Reading a small binder on a bacterial glycosidase, step by step

The surface the binder covers is mostly strands: a nonpolar patch with aromatic rings in it, edged by arginines towards the end of the chain and by a pair of acids on another side. The target is a bacterial glycosidase, possibly one domain of it, and the binder is a 64-residue protein. All structures and binding effects here are a prediction model's reasonable guesses; none has been measured.

Target sequence: MFRWGSFYYAIARAGVFLRSRDGVTPFVQGPRLFDEDPTLILRHLALYLQANDLWVYYSRIGDRPERILLSRIPLTPDWHKWRASSPVTVLQPETAYEGADVPVEASKPDEAPGRVQQLRDPGLFREGQRTYLLYSIAGESRIAIAELRPR

Starting binder: LDFTIEKKGNTITVTGKEEDDDAALRVGEAALDADPELESEYYLVRVPYDEETGLAHWKFIALN

This is the structural model for those sequences.
């Protein structure tokens, strides 16, 4: 959930945005995003609001490999005009630590059946001025951490 | 410095046999700075030393 302009916003599992004026009154359903390919289903999302630019980290069931993607949504008062950018891969399996020693396969809805060549379940953690992206590696075998660094 | 450097899309990977974090960071950030296609912010991932391969990795993933 995040606050922007005159509303509190949330996103449901299917990529449907919701908003409420005060975060207490019932949320009104709005646009659905991330539905470009019906064979690719959102698993988990993490949101990072930077002024008027909503960064969405996510992974998708059915990707080959499932991996951590980023899309950006420029926010405007008319949320029916919101468009997510084409996904960019932020993190993907490249080493044995990440499961790259296992043959690649499209991910399935269930829990990973052991070590697989997949990254899943992004989460954001902020500590002072530091921003971290936490994610699962080799399927759901371990938690890895990436630090966002300025240039 | 006994690092190898690879670029794959928006990712610079620094690979070494021994963990020298400060040197690996300097090498990787220099590689980012030298590449006109890569932007200012990046994610740093430290891949731990693997005794089987004898290698560690530092991944610098540019946010374009």
């Amino acid at each position: 959930m995040f606050r922007w302009g005159s509303f509190y916003y949330a996103i449901a599992r299917a990529g449907v945005f919701l908003r409420s004026r005060d975060g207490v009154t019932p949320f009104v359903q709005g646009p659905r995003l991330f539905d470009e390919d019906p064979t690719l289903i959102l698993r988990h999302l993490a949101l990072y609001l930077q002024a008027n630019d909503l960064w969405v980290y996510y992974s998708r069931i059915g990707d080959r490999p499932e991996r951590i993607l980023l899309s950006r949504i420029p926010l405007t008062p008319d949320w029916h005009k919101w468009r997510a950018s084409s996904p960019v891969t932020v993190l993907q399996p490249e080493t044995a630590y990440e499961g790259a020693d296992v043959p690649v396969e499209a991910s399935k809805p269930d829990e990973a059946p052991g070590r697989v060549q997949q990254l899943r379940d992004p989460g954001l953690f902020r500590e002072g001025q530091r921003t971290y992206l936490l994610y699962s590696i080799a399927g759901e075998s371990r938690i890895a951490i990436a630090e966002l660094r300025p240039r | 410095l006994d690092f190898t450097i690879e670029k794959k899309g928006n990712t610079i990977t620094v690979t070494g046999k021994e963990e020298d974090d400060d040197a690996a960071l300097r090498v990787g950030e220099a590689a980012l700075d030298a590449d006109p296609e890569l932007e200012s912010e990046y994610y740093l991932v430290r891949v731990p030393y693997d005794e089987e391969t004898g290698l560690a990795h530092w991944k610098f993933i540019a946010l374009n």

In the starting model, the binder's third strand lies beside a target strand. Binder Y42 and L44 pair through their backbones with target R149 and E147, while Y43 and L63 reach the nonpolar patch. Binder E29 and D33, on the first helix, form salt bridges with target R149 and R151, and K59 does so with target E94 and E98. This design is the first reference. Each step mutates the current reference, which changes only when a variant ranks higher.

What happens if the first step makes two mutations, Y to K at position 43 in the third strand and N to D at position 64 by the chain end? Predicted binding is far weaker, and the reference stays. Y43 had hydrogen-bonded to target Y57 and packed on Y57, V90, A146 and L148; N64 only brushed V88. The variant has no reliably placed contacts at either position. Lysine's charge probably suits that largely nonpolar neighbourhood poorly, though the mutations are not separated.

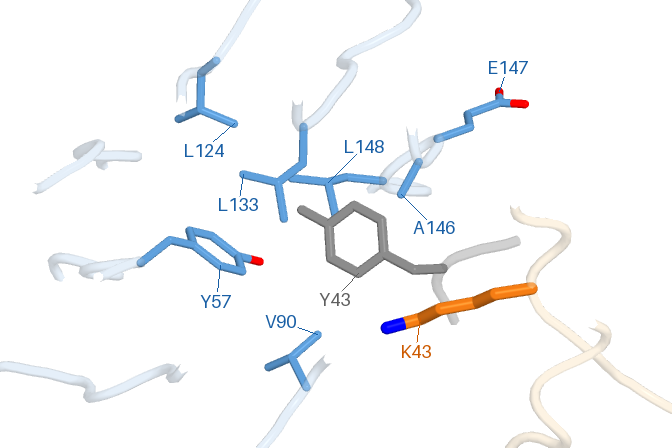
Y to K at position 43, with the old side chain gray, the new one orange and target residues including Y57, V90, A146 and L148 blue. Only one of the repeated predictions is pictured each time, with dashes for its possible hydrogen bonds; the text counts only contacts that most of the models share.

Can two leucines become larger and aromatic, with L to F at position 44 in the third strand and L to F at position 63 near the chain end? The pair is predicted to be tolerated, scoring level with the reference, which is kept. The binder shifts. L44 had paired with target E147 and packed on R149; F44 instead meets Y57, V90, L133, A146, E147 and L148. F63 keeps W55 and L148 and adds L70 and V90. Y42 loses its pairing with R149, while the backbones of L32, L38 and E41 gain hydrogen bonds to R151. The contacts do not show why this nets out even.

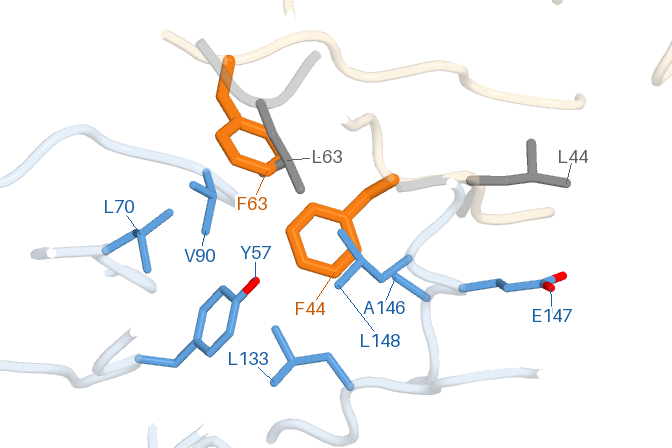
L to F at positions 44 and 63, with target residues including Y57, L70, V90, L133 and L148.

What do Y to F at position 42 and P to R at position 48, both in the third strand, do together? This step ranks higher, so F42 and R48 enter the reference. The binder shifts again. Y42 had paired with and hydrogen-bonded to target R149; F42 now packs on Y48, Q50, W55, L148 and P150, a setting that plausibly suits a nonpolar ring. P48 had packed on Y97, whereas R48 forms a salt bridge with E98. Y43 now takes over the pairing with R149, and L44 points at V90, L133 and L148. S40 and the backbones of L32 and L38 hydrogen-bond to R151. Which mutation matters more is unknown.

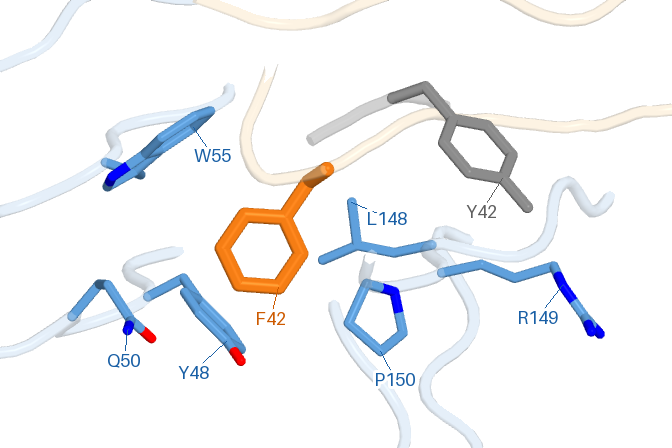
Y to F at position 42, the old binder laid onto the new pose, with target Y48, Q50, W55, L148, R149 and P150.

In this new pose, how do four mutations fare: L to I at 32, S to A at 40, Y to L at 43 and L to E at 44? They are predicted to be badly damaging, and the reference stands. I32 and A40 lose their hydrogen bonds to target R151. L43 still pairs with R149 but drops the side-chain hydrogen bond. E44 keeps A146 and L148 but leaves V90 and L133; a likely factor is its negative charge in a nonpolar pocket.

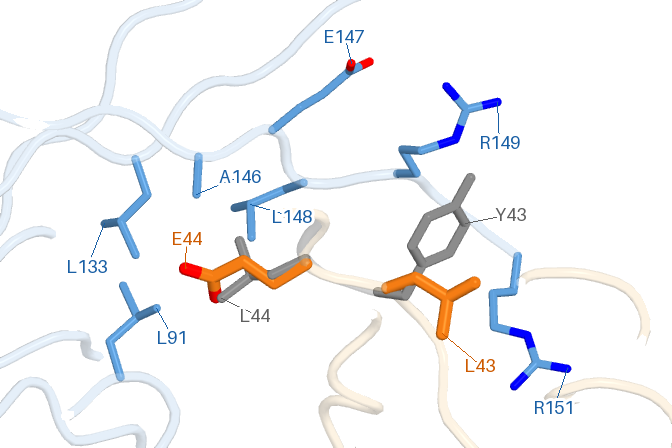
Y to L at position 43 and L to E at position 44, with target residues including L133, A146, L148, R149 and R151.

Does Y to L at 43 behave differently when its only partner is L to F at 63? It still scores far below the reference, which is unchanged. Y43 had paired with, hydrogen-bonded to and packed on target R149; L43 loses all of that and sits on W55 and P150. F63 trades V90 for R72 while keeping W55 and L70. L32 loses its hydrogen bond to R151, and R46 loses Y135 and L91. Leucine cannot replace tyrosine's side-chain hydrogen bond, which may be part of the cost.

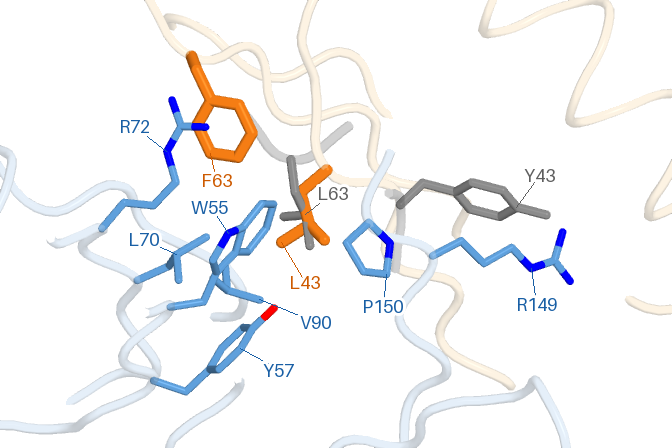
Y to L at position 43 and L to F at position 63, with target residues including W55, L70, R72, R149 and P150.

What follows from D to S at 33, L to Y at 44, R to M at 48 and L to R at 63? A large predicted loss, so nothing is carried forward. S33 and M48 give up salt bridges with target R151 and E98, though M48 packs on Y97 and E98. Y44 keeps V90, L133 and L148 and adds a hydrogen bond to Y57. R63 leaves W55, L70 and V90, probably because a charged side chain fits poorly among them.

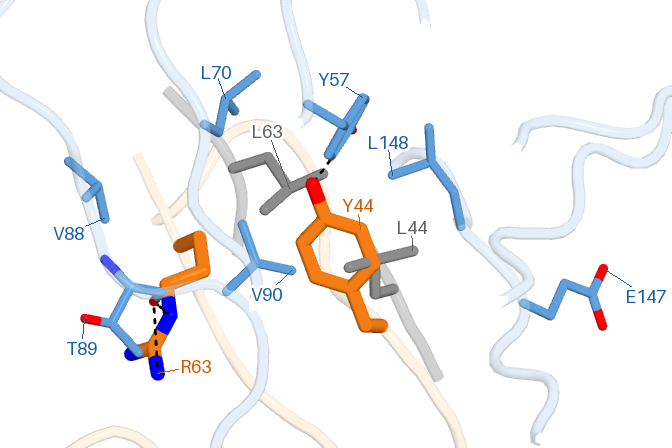
L to Y at position 44 and L to R at position 63, with target residues including Y57, L70, V88, V90 and L148.

How does the third strand take L to R at 44 with R to H at 46? Predicted binding is far weaker, and the reference remains. L44 had packed on target V90, L133 and L148; R46 had bridged to E94 and E98 and hydrogen-bonded to Y135. Neither new side chain is placed with confidence. A positive charge facing the nonpolar pocket at 44 is a reasonable suspect.

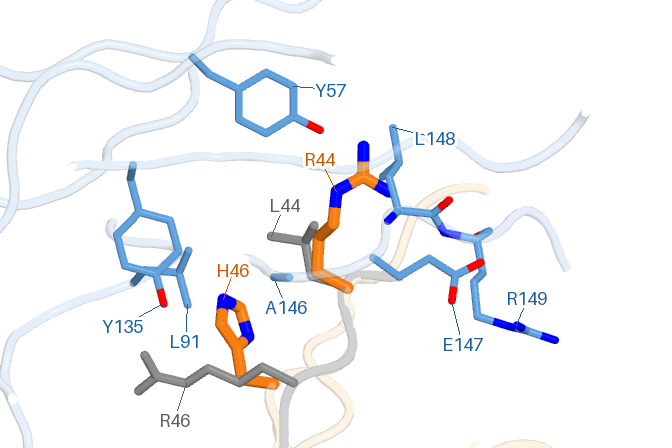
L to R at position 44 and R to H at position 46, the variant laid onto the earlier design's pose, with target residues including L91, Y135, A146 and L148.

Do conservative swaps change much: D to E at 33, F to L at 42, R to K at 48 and L to I at 63? Together they rank far lower, and the reference keeps its residues. E33 loses the salt bridge with target R151. L42 holds Y48, W55, L148 and P150 but misses Q50, perhaps because it is smaller than phenylalanine. K48 bridges to both E94 and E98, and I63 exchanges V90 for Y57.

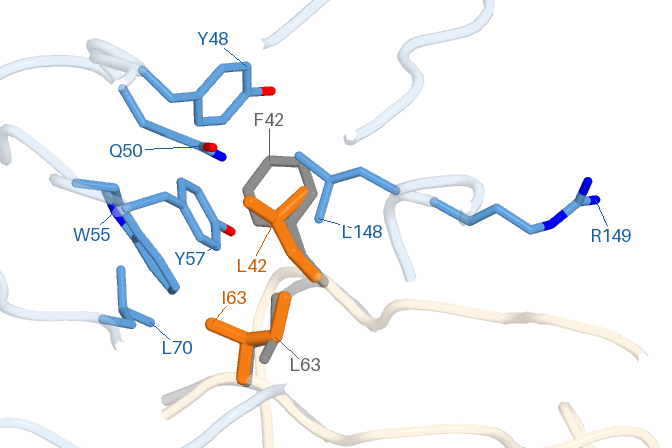
F to L at position 42 and L to I at position 63, with target residues including Y48, Q50, W55, L70 and L148.

What of T to K at 4, R to Q at 46, K to R at 59 and N to I at 64? As a set they are predicted to be advantageous, and all four join the reference. K4, like T4, has no steady target contact. R46 had salt bridges with target E94 and E98; Q46 keeps the hydrogen bond to Y135 and adds one to the backbone of I145. R59 now bridges to both acids, where K59 reached only E94. I64 gives up a backbone hydrogen bond to R72. One plausible reading is that R59's positive charge covers the acids, leaving 46 free to be neutral.

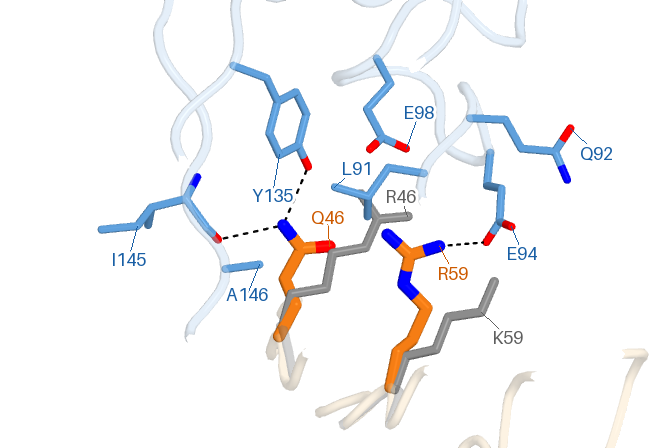
R to Q at position 46 and K to R at position 59, with target E94, E98, Y135, I145 and A146 among those drawn.

Is anything lost by reversing two of those, with Q to R at 46 and I to N at 64? The reversal scores below the reference, so Q46 and I64 stay. R46 regains a salt bridge with target E98 and packing on L91, but loses the hydrogen bond to I145's backbone. N64 only grazes R72. At 46, the extra charge pairing does not outweigh whatever is lost, though position 64 may share the blame.

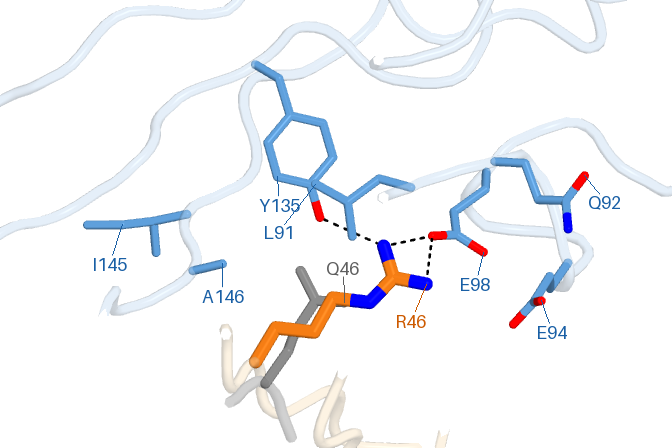
Q to R at position 46, with target L91, E94, E98, Y135, I145 and A146 among those drawn.

Does T to E at 53, in a loop, matter alongside L to I at 63? The two are predicted to be tolerated, with no real change, and the reference is retained. Position 53 has no steady target contact before or after. I63 keeps target W55 and V90 but loses Y57 and L70. Staying nonpolar may be enough here.

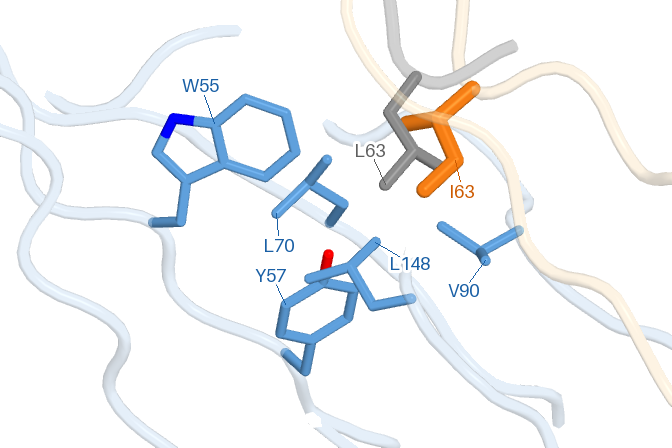
L to I at position 63, with target W55, Y57, L70, V90 and L148.

Can D to Y at 33, Y to E at 43, V to R at 45 and I to W at 64 build new contacts? They do, yet predicted binding is weaker and the reference holds. Y33 packs on target R151 but loses its salt bridge; E43 gains one with R151. W64 covers W55, L70, S71, R72 and V88. R45 still pairs with E147, but its positive charge sits near that of R149, a likely drawback.

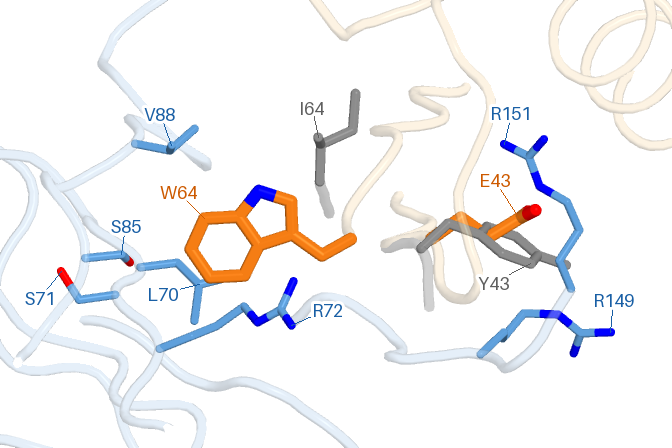
Y to E at position 43 and I to W at position 64, with target residues including L70, R72, V88, R149 and R151.

How do L to W at 32, Q to S at 46, R to E at 59 and L to I at 63 combine? A large predicted loss results, and the reference is untouched. None of the four is confidently placed, so their contacts cannot be compared. The old R59 bridged to target E94 and E98; E59 would bring like charge to those acids, which probably hurts.

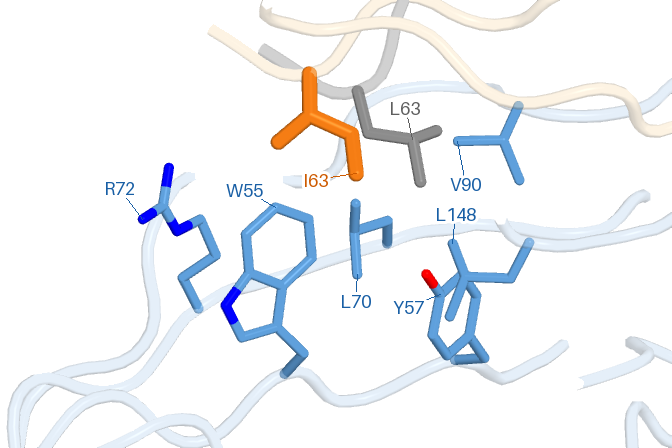
L to I at position 63, the variant laid onto the earlier design's pose, with target W55, Y57, L70, R72, V90 and L148.

What if only the nonpolar side chains change shape, F to L at 42 and L to I at 44? Even so, the variant ranks far lower and is set aside. L42 again loses target Q50. I44 keeps V90 but loses L91, L133, A146 and L148, so thinner nonpolar packing is a likely cause.

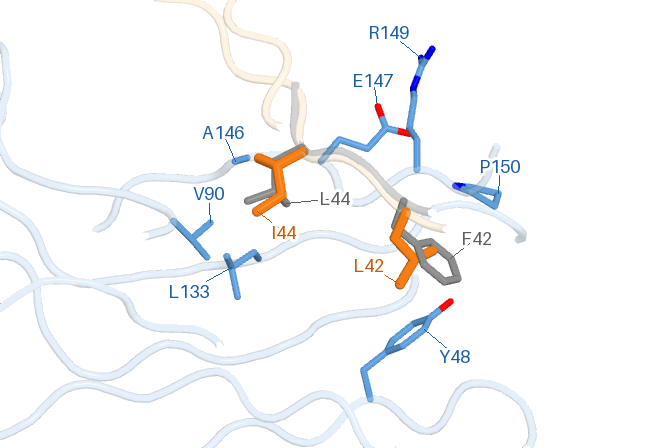
F to L at position 42 and L to I at position 44, with target residues including Y48, V90, L133, A146 and P150.

What do S to A at 40, E to Q at 41, Y to K at 43 and I to L at 64 bring? They are predicted to be strongly damaging, leaving the reference as before. A40 loses its hydrogen bond to target R151. Q41 keeps its backbone pairing there but, being neutral, cannot bridge to R72. K43 still pairs with R149 but no longer packs on R151. New backbone hydrogen bonds from L63 and L64 to R72 do not make up for this.

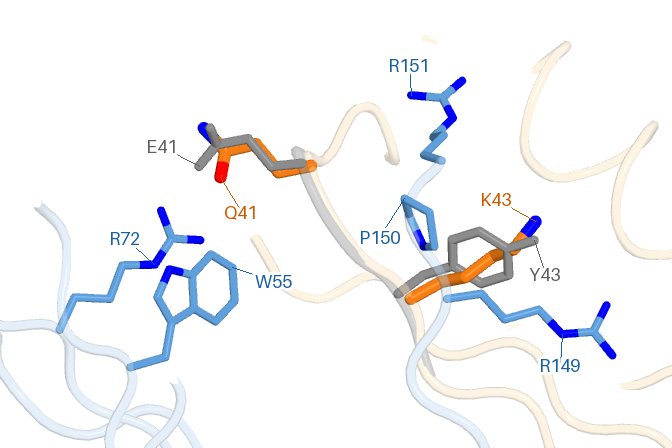
E to Q at position 41 and Y to K at position 43, with target W55, R72, R149, P150 and R151.

Would a bigger ring help, with Y to W at 43 beside L to N at 32? The pair scores far below the reference, which stays. W43 keeps the pairing with target R149 and packing on R151, but no longer packs on R149. L32's backbone and S40 both lose hydrogen bonds to R151. These contacts only partly explain so large a drop.

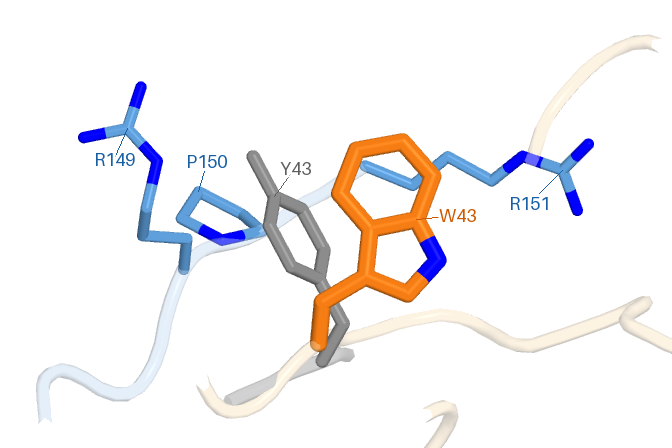
Y to W at position 43, with target R149, P150 and R151.

And how do L to F at 32, E to D at 41, F to W at 42 and Y to F at 43 do? Another large predicted loss; the reference survives intact. F32 keeps its backbone hydrogen bond to target R151 and packs on it. F43 keeps the pairing with R149 and adds P150. W42 gains R149 but loses Y48. D41 loses the salt bridge with R72, perhaps because it is shorter than glutamate. Most contacts persist, so the size of the loss is not well explained.

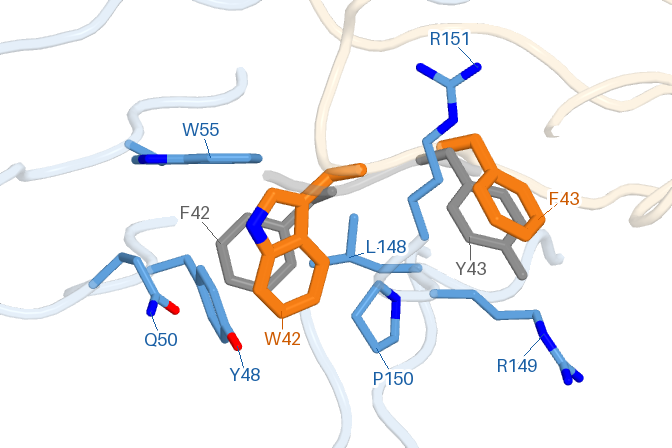
F to W at position 42 and Y to F at position 43, with target residues including Y48, Q50, W55, L148, R149 and R151.

The best design overall is therefore the reference set by the step that added K4, Q46, R59 and I64 to F42 and R48. It is predicted to bind far better than the start.

Best design: LDFKIEKKGNTITVTGKEEDDDAALRVGEAALDADPELESEFYLVQVRYDEETGLAHWRFIALI

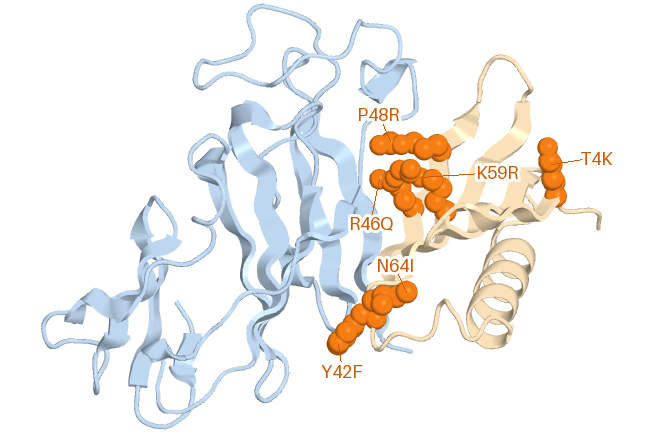
The whole final complex, target pale blue and binder pale orange, with side chains that differ from the start as orange spheres.

What does this target want from a binder? The predictions favor a third strand that pairs with target E147 and R149, with F at 42 over Y48, W55, L148 and P150, and L at 44 in the pocket of V90, L133 and L148. In this pose, L and W at 42 and E, Y, R and I at 44 all came in losing sets. Y at 43 is favored beside R149 and R151: K, L, E, W and F all appeared only in losing sets. Position 63 wants a nonpolar side chain; I was tolerated once, while R came with a large loss. Around the edges, the favored choices are acids at 33 and 41 facing R151 and R72, a positive charge at 59 facing E94 and E98, and neutral, polar Q at 46. Avoid charge in the nonpolar pocket, and like charge beside the target's arginines or acids. No mutation was tried alone, so each of these preferences remains a lead to test, not a settled rule.